Mutating a nanobody against a Sphingomonas toxin

The target was a toxin from Sphingomonas: MKAIVRLPRAIADLDDIWYYIAQDNPDAAFRTVQRISEATARLRDHPFSGPALEETEFRTISAPPYTIYYKVTDRSVLIVRVLHSARDVRRVSFD

The starting binder was a nanobody, numbered sequentially along its chain: QVQLAETGGGLVQPGGARTLSCAASESISSINIMGWYRQAPGKPRELVAEITNGGVTKYGDSLKGRFTISRDNAANTVNLQMNNLAPEDTALYYCNAKRIRNFEVNEYWGQGTQVTVSS

This is the structural model for those sequences.
Amino acid sequence: MKAIVRLPRAIADLDDIWYYIAQDNPDAAFRTVQRISEATARLRDHPFSGPALEETEFRTISAPPYTIYYKVTDRSVLIVRVLHSARDVRRVSFD
Amino acid sequence: QVQLAETGGGLVQPGGARTLSCAASESISSINIMGWYRQAPGKPRELVAEITNGGVTKYGDSLKGRFTISRDNAANTVNLQMNNLAPEDTALYYCNAKRIRNFEVNEYWGQGTQVTVSS
């Protein structure tokens, strides 16, 4: 069982998702974030459950319409980004 | 942990007005959604009104524009103005808060305040 660490860029991504959806539908925004939270929480017990992203050190899991990008270390799962699944990941910073 | 305290309930005559207030133990600017739900005897709990930390509001379908939710950041309260009250508005009114912090989502409820509309 590994600790979940949410990196600053992922927290900012989640804030952006919240505000984007909440402008039109606060309940949908809250439920969307809840699904993302639940998906990330499952990685504590199942850190390798998401497929590896080829040519990178990252793995992904889905919380439609979003994709969670993460990295597994010896002690931790690092949540790196949360992006809309239609985004072109080749043009995205994983800093 | 957010603690919520409702005030403003009581007995009111039909056609009357009343303001409910919900005080929060943390800054309301850090709470993503605050709102009011109500439950009448024998009925499911239903949304009355909610407001986001960005000021977006939503109202329950059956209120006919009689209720207004607002934030008071100085008092750290969320208020529900109820006008033209009718017997069907009799219910236990609950404050609700939904917060997102660091990927953690939490929901909090107050104890409720009774509003009774009768002649």

All structures and outcomes here were predicted by computation, and none was measured experimentally.

In trial 1, N32F/K98V/N106V in the binder was predicted to weaken binding greatly. In the starting design, N32 in CDR1 lay against target W18, while in CDR3, K98 rested on target F30 and N106 grazed it. The more hydrophobic variant could not be placed reliably, so no new contacts explained the loss.

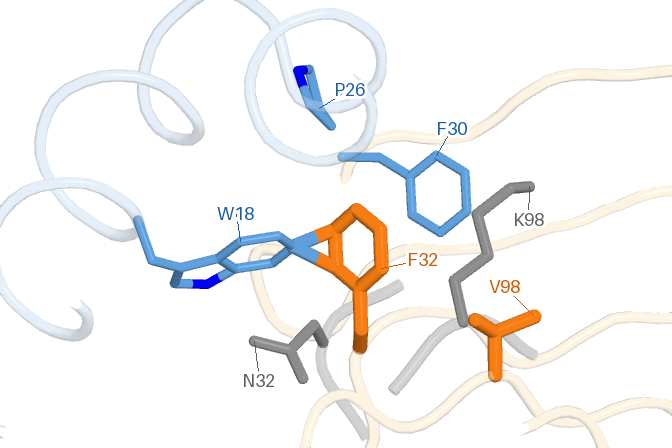
N32F and K98V near target W18, P26 and F30, with old side chains gray, new ones orange and target residues blue. Dashes in these pictures mark polar contacts in a single prediction; some don't hold up in repeat predictions, and the text doesn't count them.

With V56Y/F103Y/V105R, in trial 2, predicted binding worsened sharply. Binder V56 had met target Q23 and P26, F103 had occupied a largely hydrophobic pocket including target I11, L14, I36 and V82, and V105 had touched target F30, V33 and Q34. No dependable pose emerged, but an added hydroxyl and a long, charged side chain may have suited these greasy surfaces poorly.

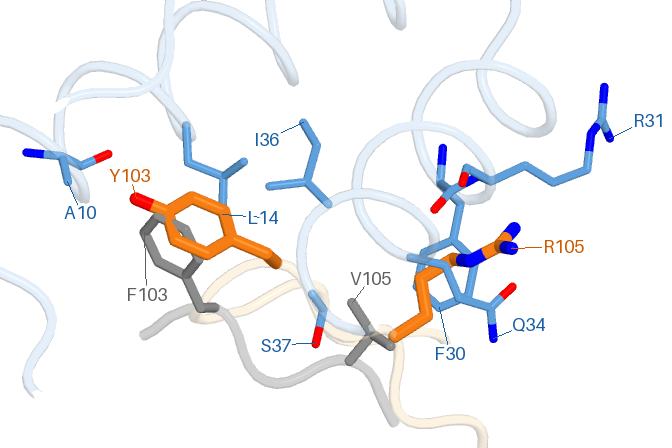
F103Y and V105R, laid onto the earlier pose, near target L14, F30, Q34 and I36.

Carrying E50Y/K98L, the binder of trial 3 was expected to fall far short of the running best. Replacing E50 in CDR2 removed a negative charge near target D27, in principle a relief, while K98L removed a positive charge beside target F30. The variant's placement was uncertain, leaving the cause open.

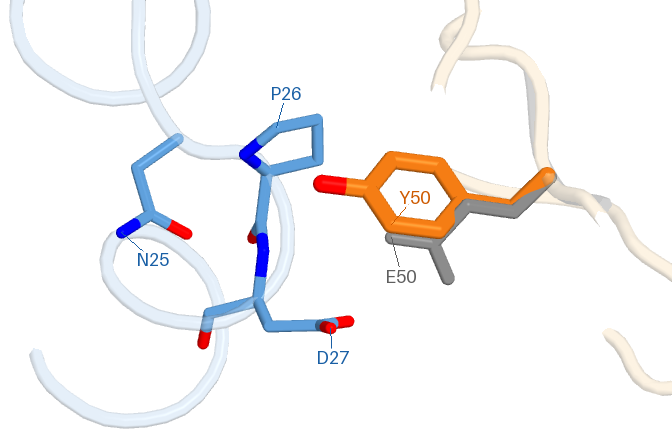
E50Y, laid onto the earlier pose, near target N25, P26 and D27.

In trial 4, the predicted effect of N53V/K98W on binding was strongly unfavorable. Binder N53 had skimmed target W18 and Y19. Tryptophan at binder position 98 could in principle have stacked on target F30, but no trustworthy complex supported that idea.

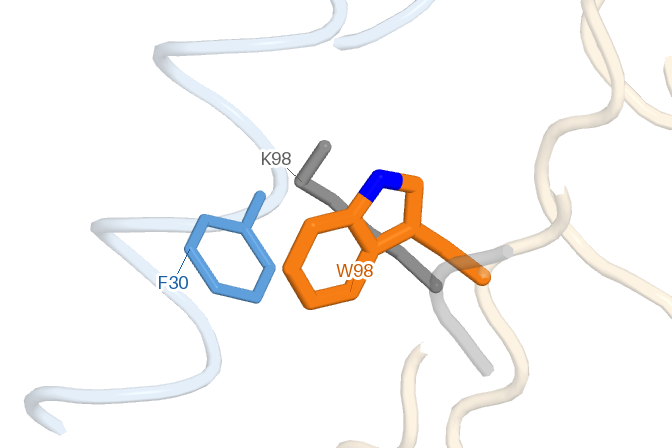
K98W beside target F30.

In trial 5, F103T/V105A in CDR3 strengthened predicted binding, and both mutations were carried forward. Threonine gave up much of the pocket, but kept target L14 and the backbone hydrogen bond to target S37, and added a hydrogen bond to target R6. Alanine still met target F30 and Q34. Elsewhere, binder K98 gained a salt bridge with target D27, and binder E50 and K58 replaced V56 against target P26. The smaller side chains may have let the binder settle differently.

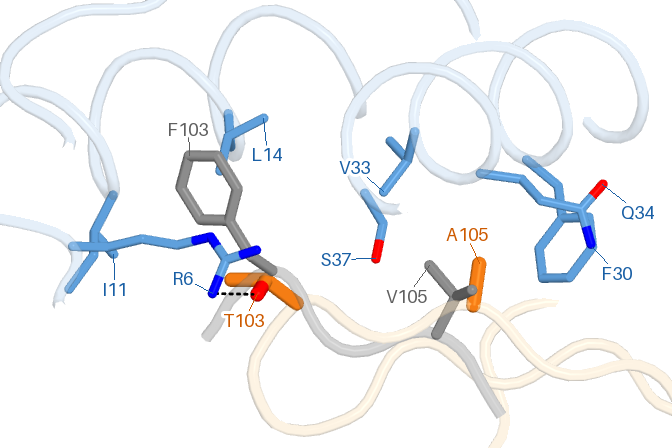
F103T and V105A near target R6, L14, F30, Q34 and S37.

With N32M/V56E/E107Q, in trial 6, modelled binding became much worse. Methionine kept target W18 and reached P26, but glutamate at binder position 56 only brushed target Q23, and neutral Q107 forfeited the salt bridge to target R31. Binder I33 also left target W18, and binder E50 and K58 left target P26. These losses plausibly outweighed methionine's reach.

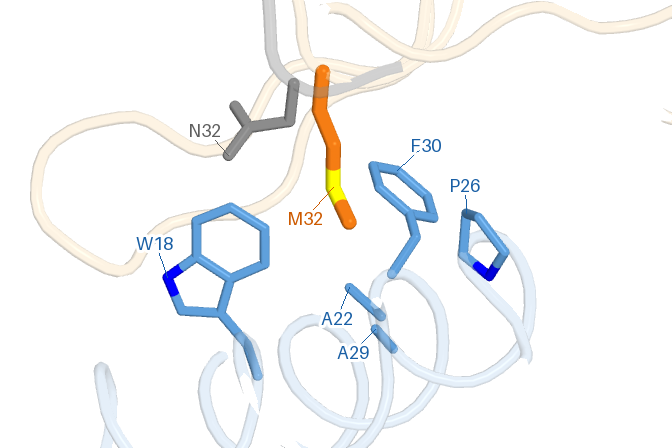
N32M near target W18, A22, P26 and F30.

With N32D/I100L included, the binder of trial 7 was predicted to underperform the running best. Both positions kept their partners: target W18 for the aspartate, and target W18, F30 and V33 for the leucine. The contacts did not explain the decline, though charge beside an aromatic ring or altered branching might have mattered.

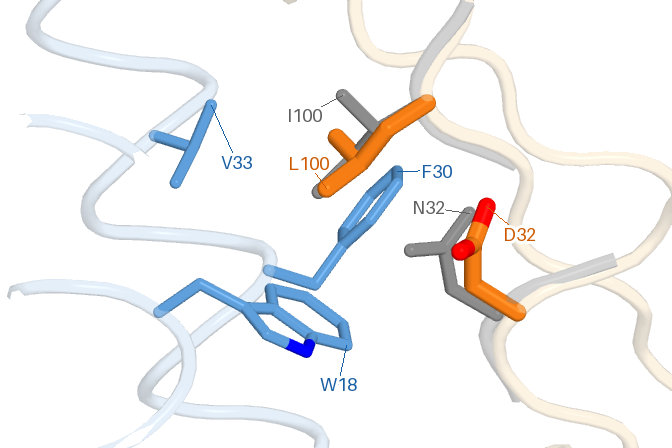
I100L and N32D near target W18, F30 and V33.

In trial 8, the computed effect of T103S/E104D on binding was roughly neutral, and the pair was not kept. Serine lost threonine's hydrogen bonds to target R6 and S37, while binder D104 gained a salt bridge to the former and a hydrogen bond to the latter. One neighbor apparently compensated for the other.

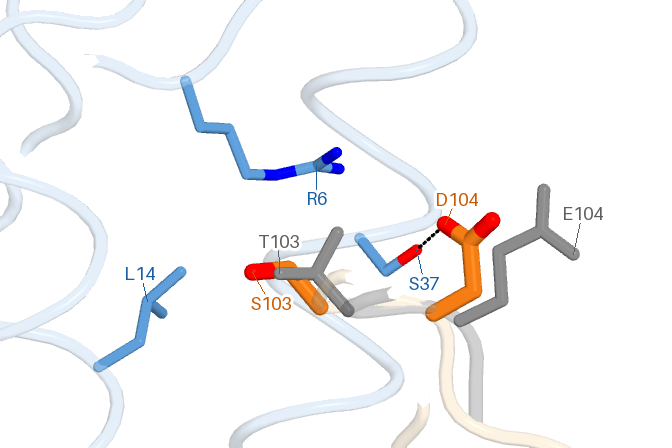
T103S and E104D near target R6, L14 and S37.

In trial 9, I33V/N106D in the binder left predicted binding about as it was, and the running best stood. The shorter valine still reached target W18 and P26, and aspartate, like the asparagine before it, only grazed target F30.

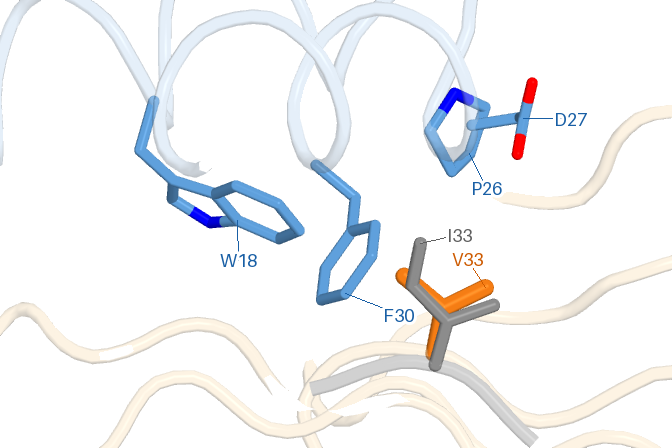
I33V near target W18, P26, D27 and F30.

With I100M/A105W/N106F, in trial 10, predicted binding deteriorated badly. All three binder positions had bordered target F30, with I100 also against target W18 and V33. Crowding by the larger side chains was a plausible cause, though no reliable pose showed it.

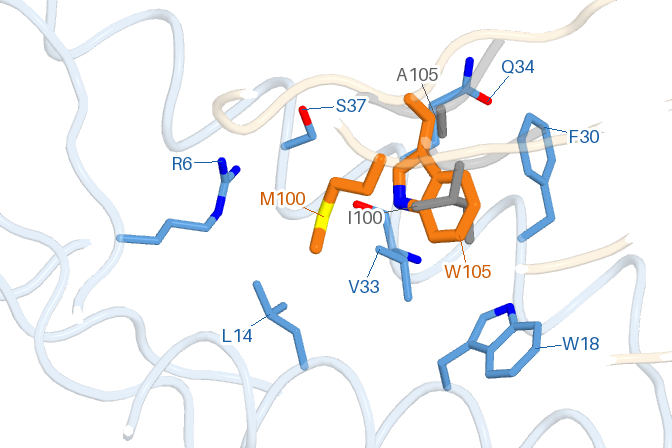
A105W and I100M near target W18, F30, V33 and Q34.

Carrying V56F/K58H in CDR2, the binder of trial 11 was expected to trail the running best by a wide margin. Phenylalanine still lay against target Q23 and histidine against target P26, so the contacts offered no explanation for why these rings fared poorly.

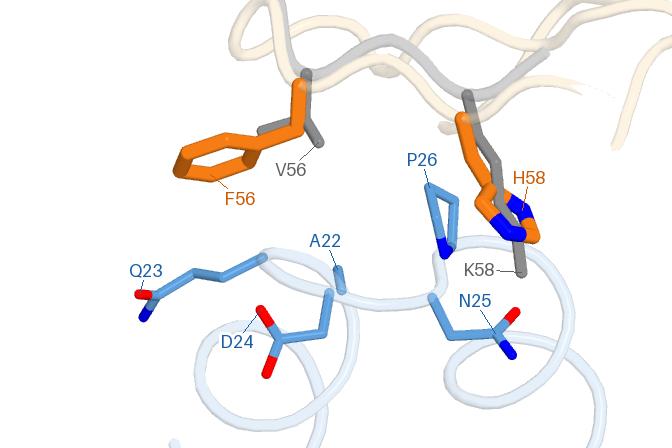
K58H and V56F near target Q23, D24, N25 and P26.

In trial 12, the modelled effect of E50S/N106S on binding was very unfavorable. Serine at binder position 50 no longer reached target P26, while position 106 stayed peripheral. Binder E107 also lost its salt bridge to target R31. Relieving like-charge pairings near target D27 and R31 apparently did not repay these losses.

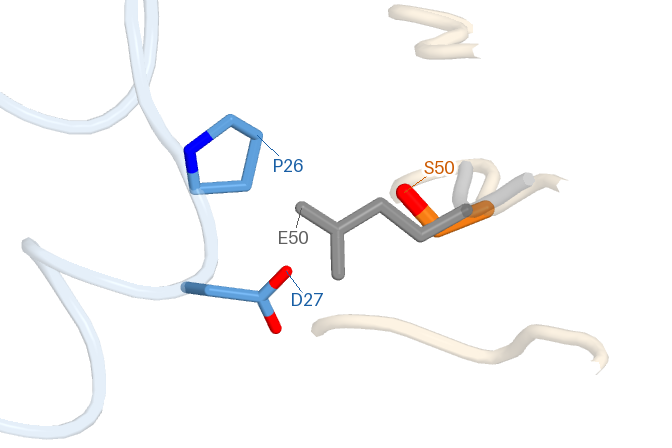
E50S near target P26 and D27.

In trial 13, E50V/K98I in the binder greatly weakened predicted binding. The pose changed, bringing valine against target W18 and Y19 and isoleucine against target W18 and F30. The salt bridge from binder K98 to target D27 was gone, and it may have helped to orient the nanobody.

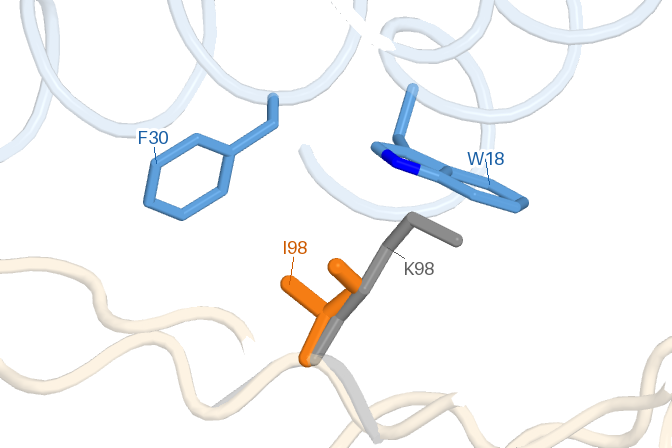
K98I near target W18 and F30, with the old binder laid onto the new pose.

With G54N/T103F, in trial 14, predicted binding improved, and this variant became the running best. The restored phenylalanine traded the hydrogen bond to target R6 for renewed contact with target A10, I11, T40, I79 and V82, keeping the backbone bond to target S37. Binder N54 in CDR2 merely brushed target Y19, so refilling the pocket seemed the likelier cause, although neither mutation was tried alone.

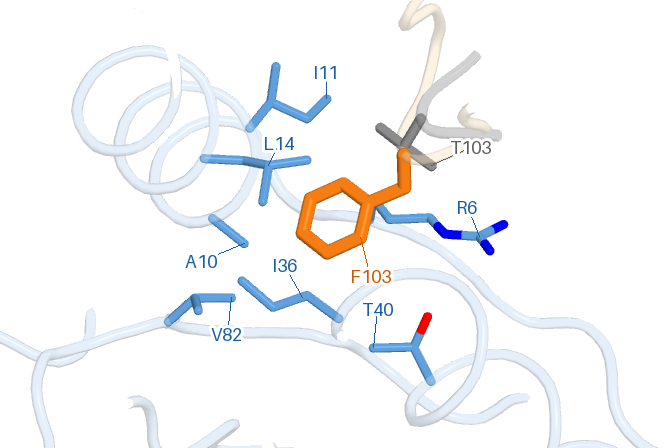
T103F among target R6, A10, I11, L14, I36, T40 and V82.

With I33A/E104D/N106T included, the binder of trial 15 was predicted to outbind the running best, and all three mutations were kept. Alanine held target W18 but released P26, aspartate made no lasting contact, and threonine only skimmed target F30. The gains lay elsewhere: binder N53 hydrogen-bonded to target Y19, binder E50 returned to target P26, and binder K98 nestled against target D27. The benefit may therefore have come from a subtle reseating.

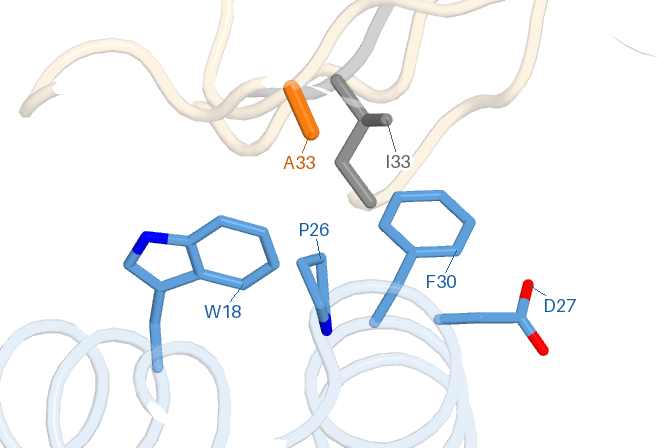
I33A near target W18, P26, D27 and F30.

In trial 16, the predicted effect of E50V/K98W on binding was unfavorable. Valine kept contact with target P26, and tryptophan spread across target P26, D27 and F30. That broader surface apparently could not replace lysine's salt bridge to target D27.

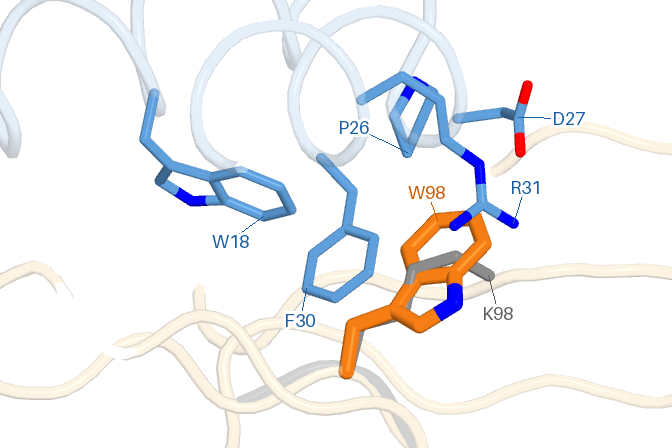
K98W near target P26, D27, F30 and R31.

The best design overall came from trial 15. It differed from the start by I33A/G54N/E104D/V105A/N106T and was predicted to bind far better, with a confidently modelled interface.

Its sequence was: QVQLAETGGGLVQPGGARTLSCAASESISSINAMGWYRQAPGKPRELVAEITNNGVTKYGDSLKGRFTISRDNAANTVNLQMNNLAPEDTALYYCNAKRIRNFDATEYWGQGTQVTVSS

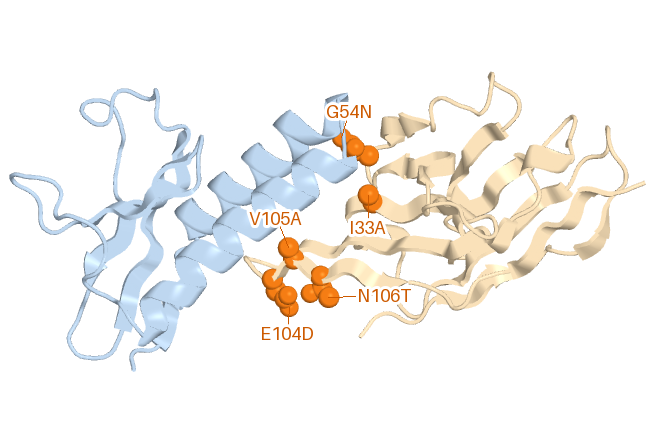
The whole final complex, with the target pale blue, the binder pale orange and side chains that differ from the start as orange spheres.

Against this target, the predictions favored an interface led by CDR3. Binder F103 filled the hydrophobic pocket around target I11, L14 and V82, the branched aliphatic I100 lay across target W18, F30 and V33, and a small alanine at binder position 105 sat against target F30 and Q34. They also favored complementary charges, with binder K98 facing target D27 and binder E107 facing target R31. In support, compact N32 and A33 met target W18, E50 and T52 met target P26, polar N53 and N54 met target Y19, and V56 met target Q23.

The predictions disfavored designs that made binder K98 hydrophobic, replaced E50 or N32, neutralized E107, or put larger side chains at binder positions 56 or 105. Because the mutations always came in groups, each of these preferences remained an inference.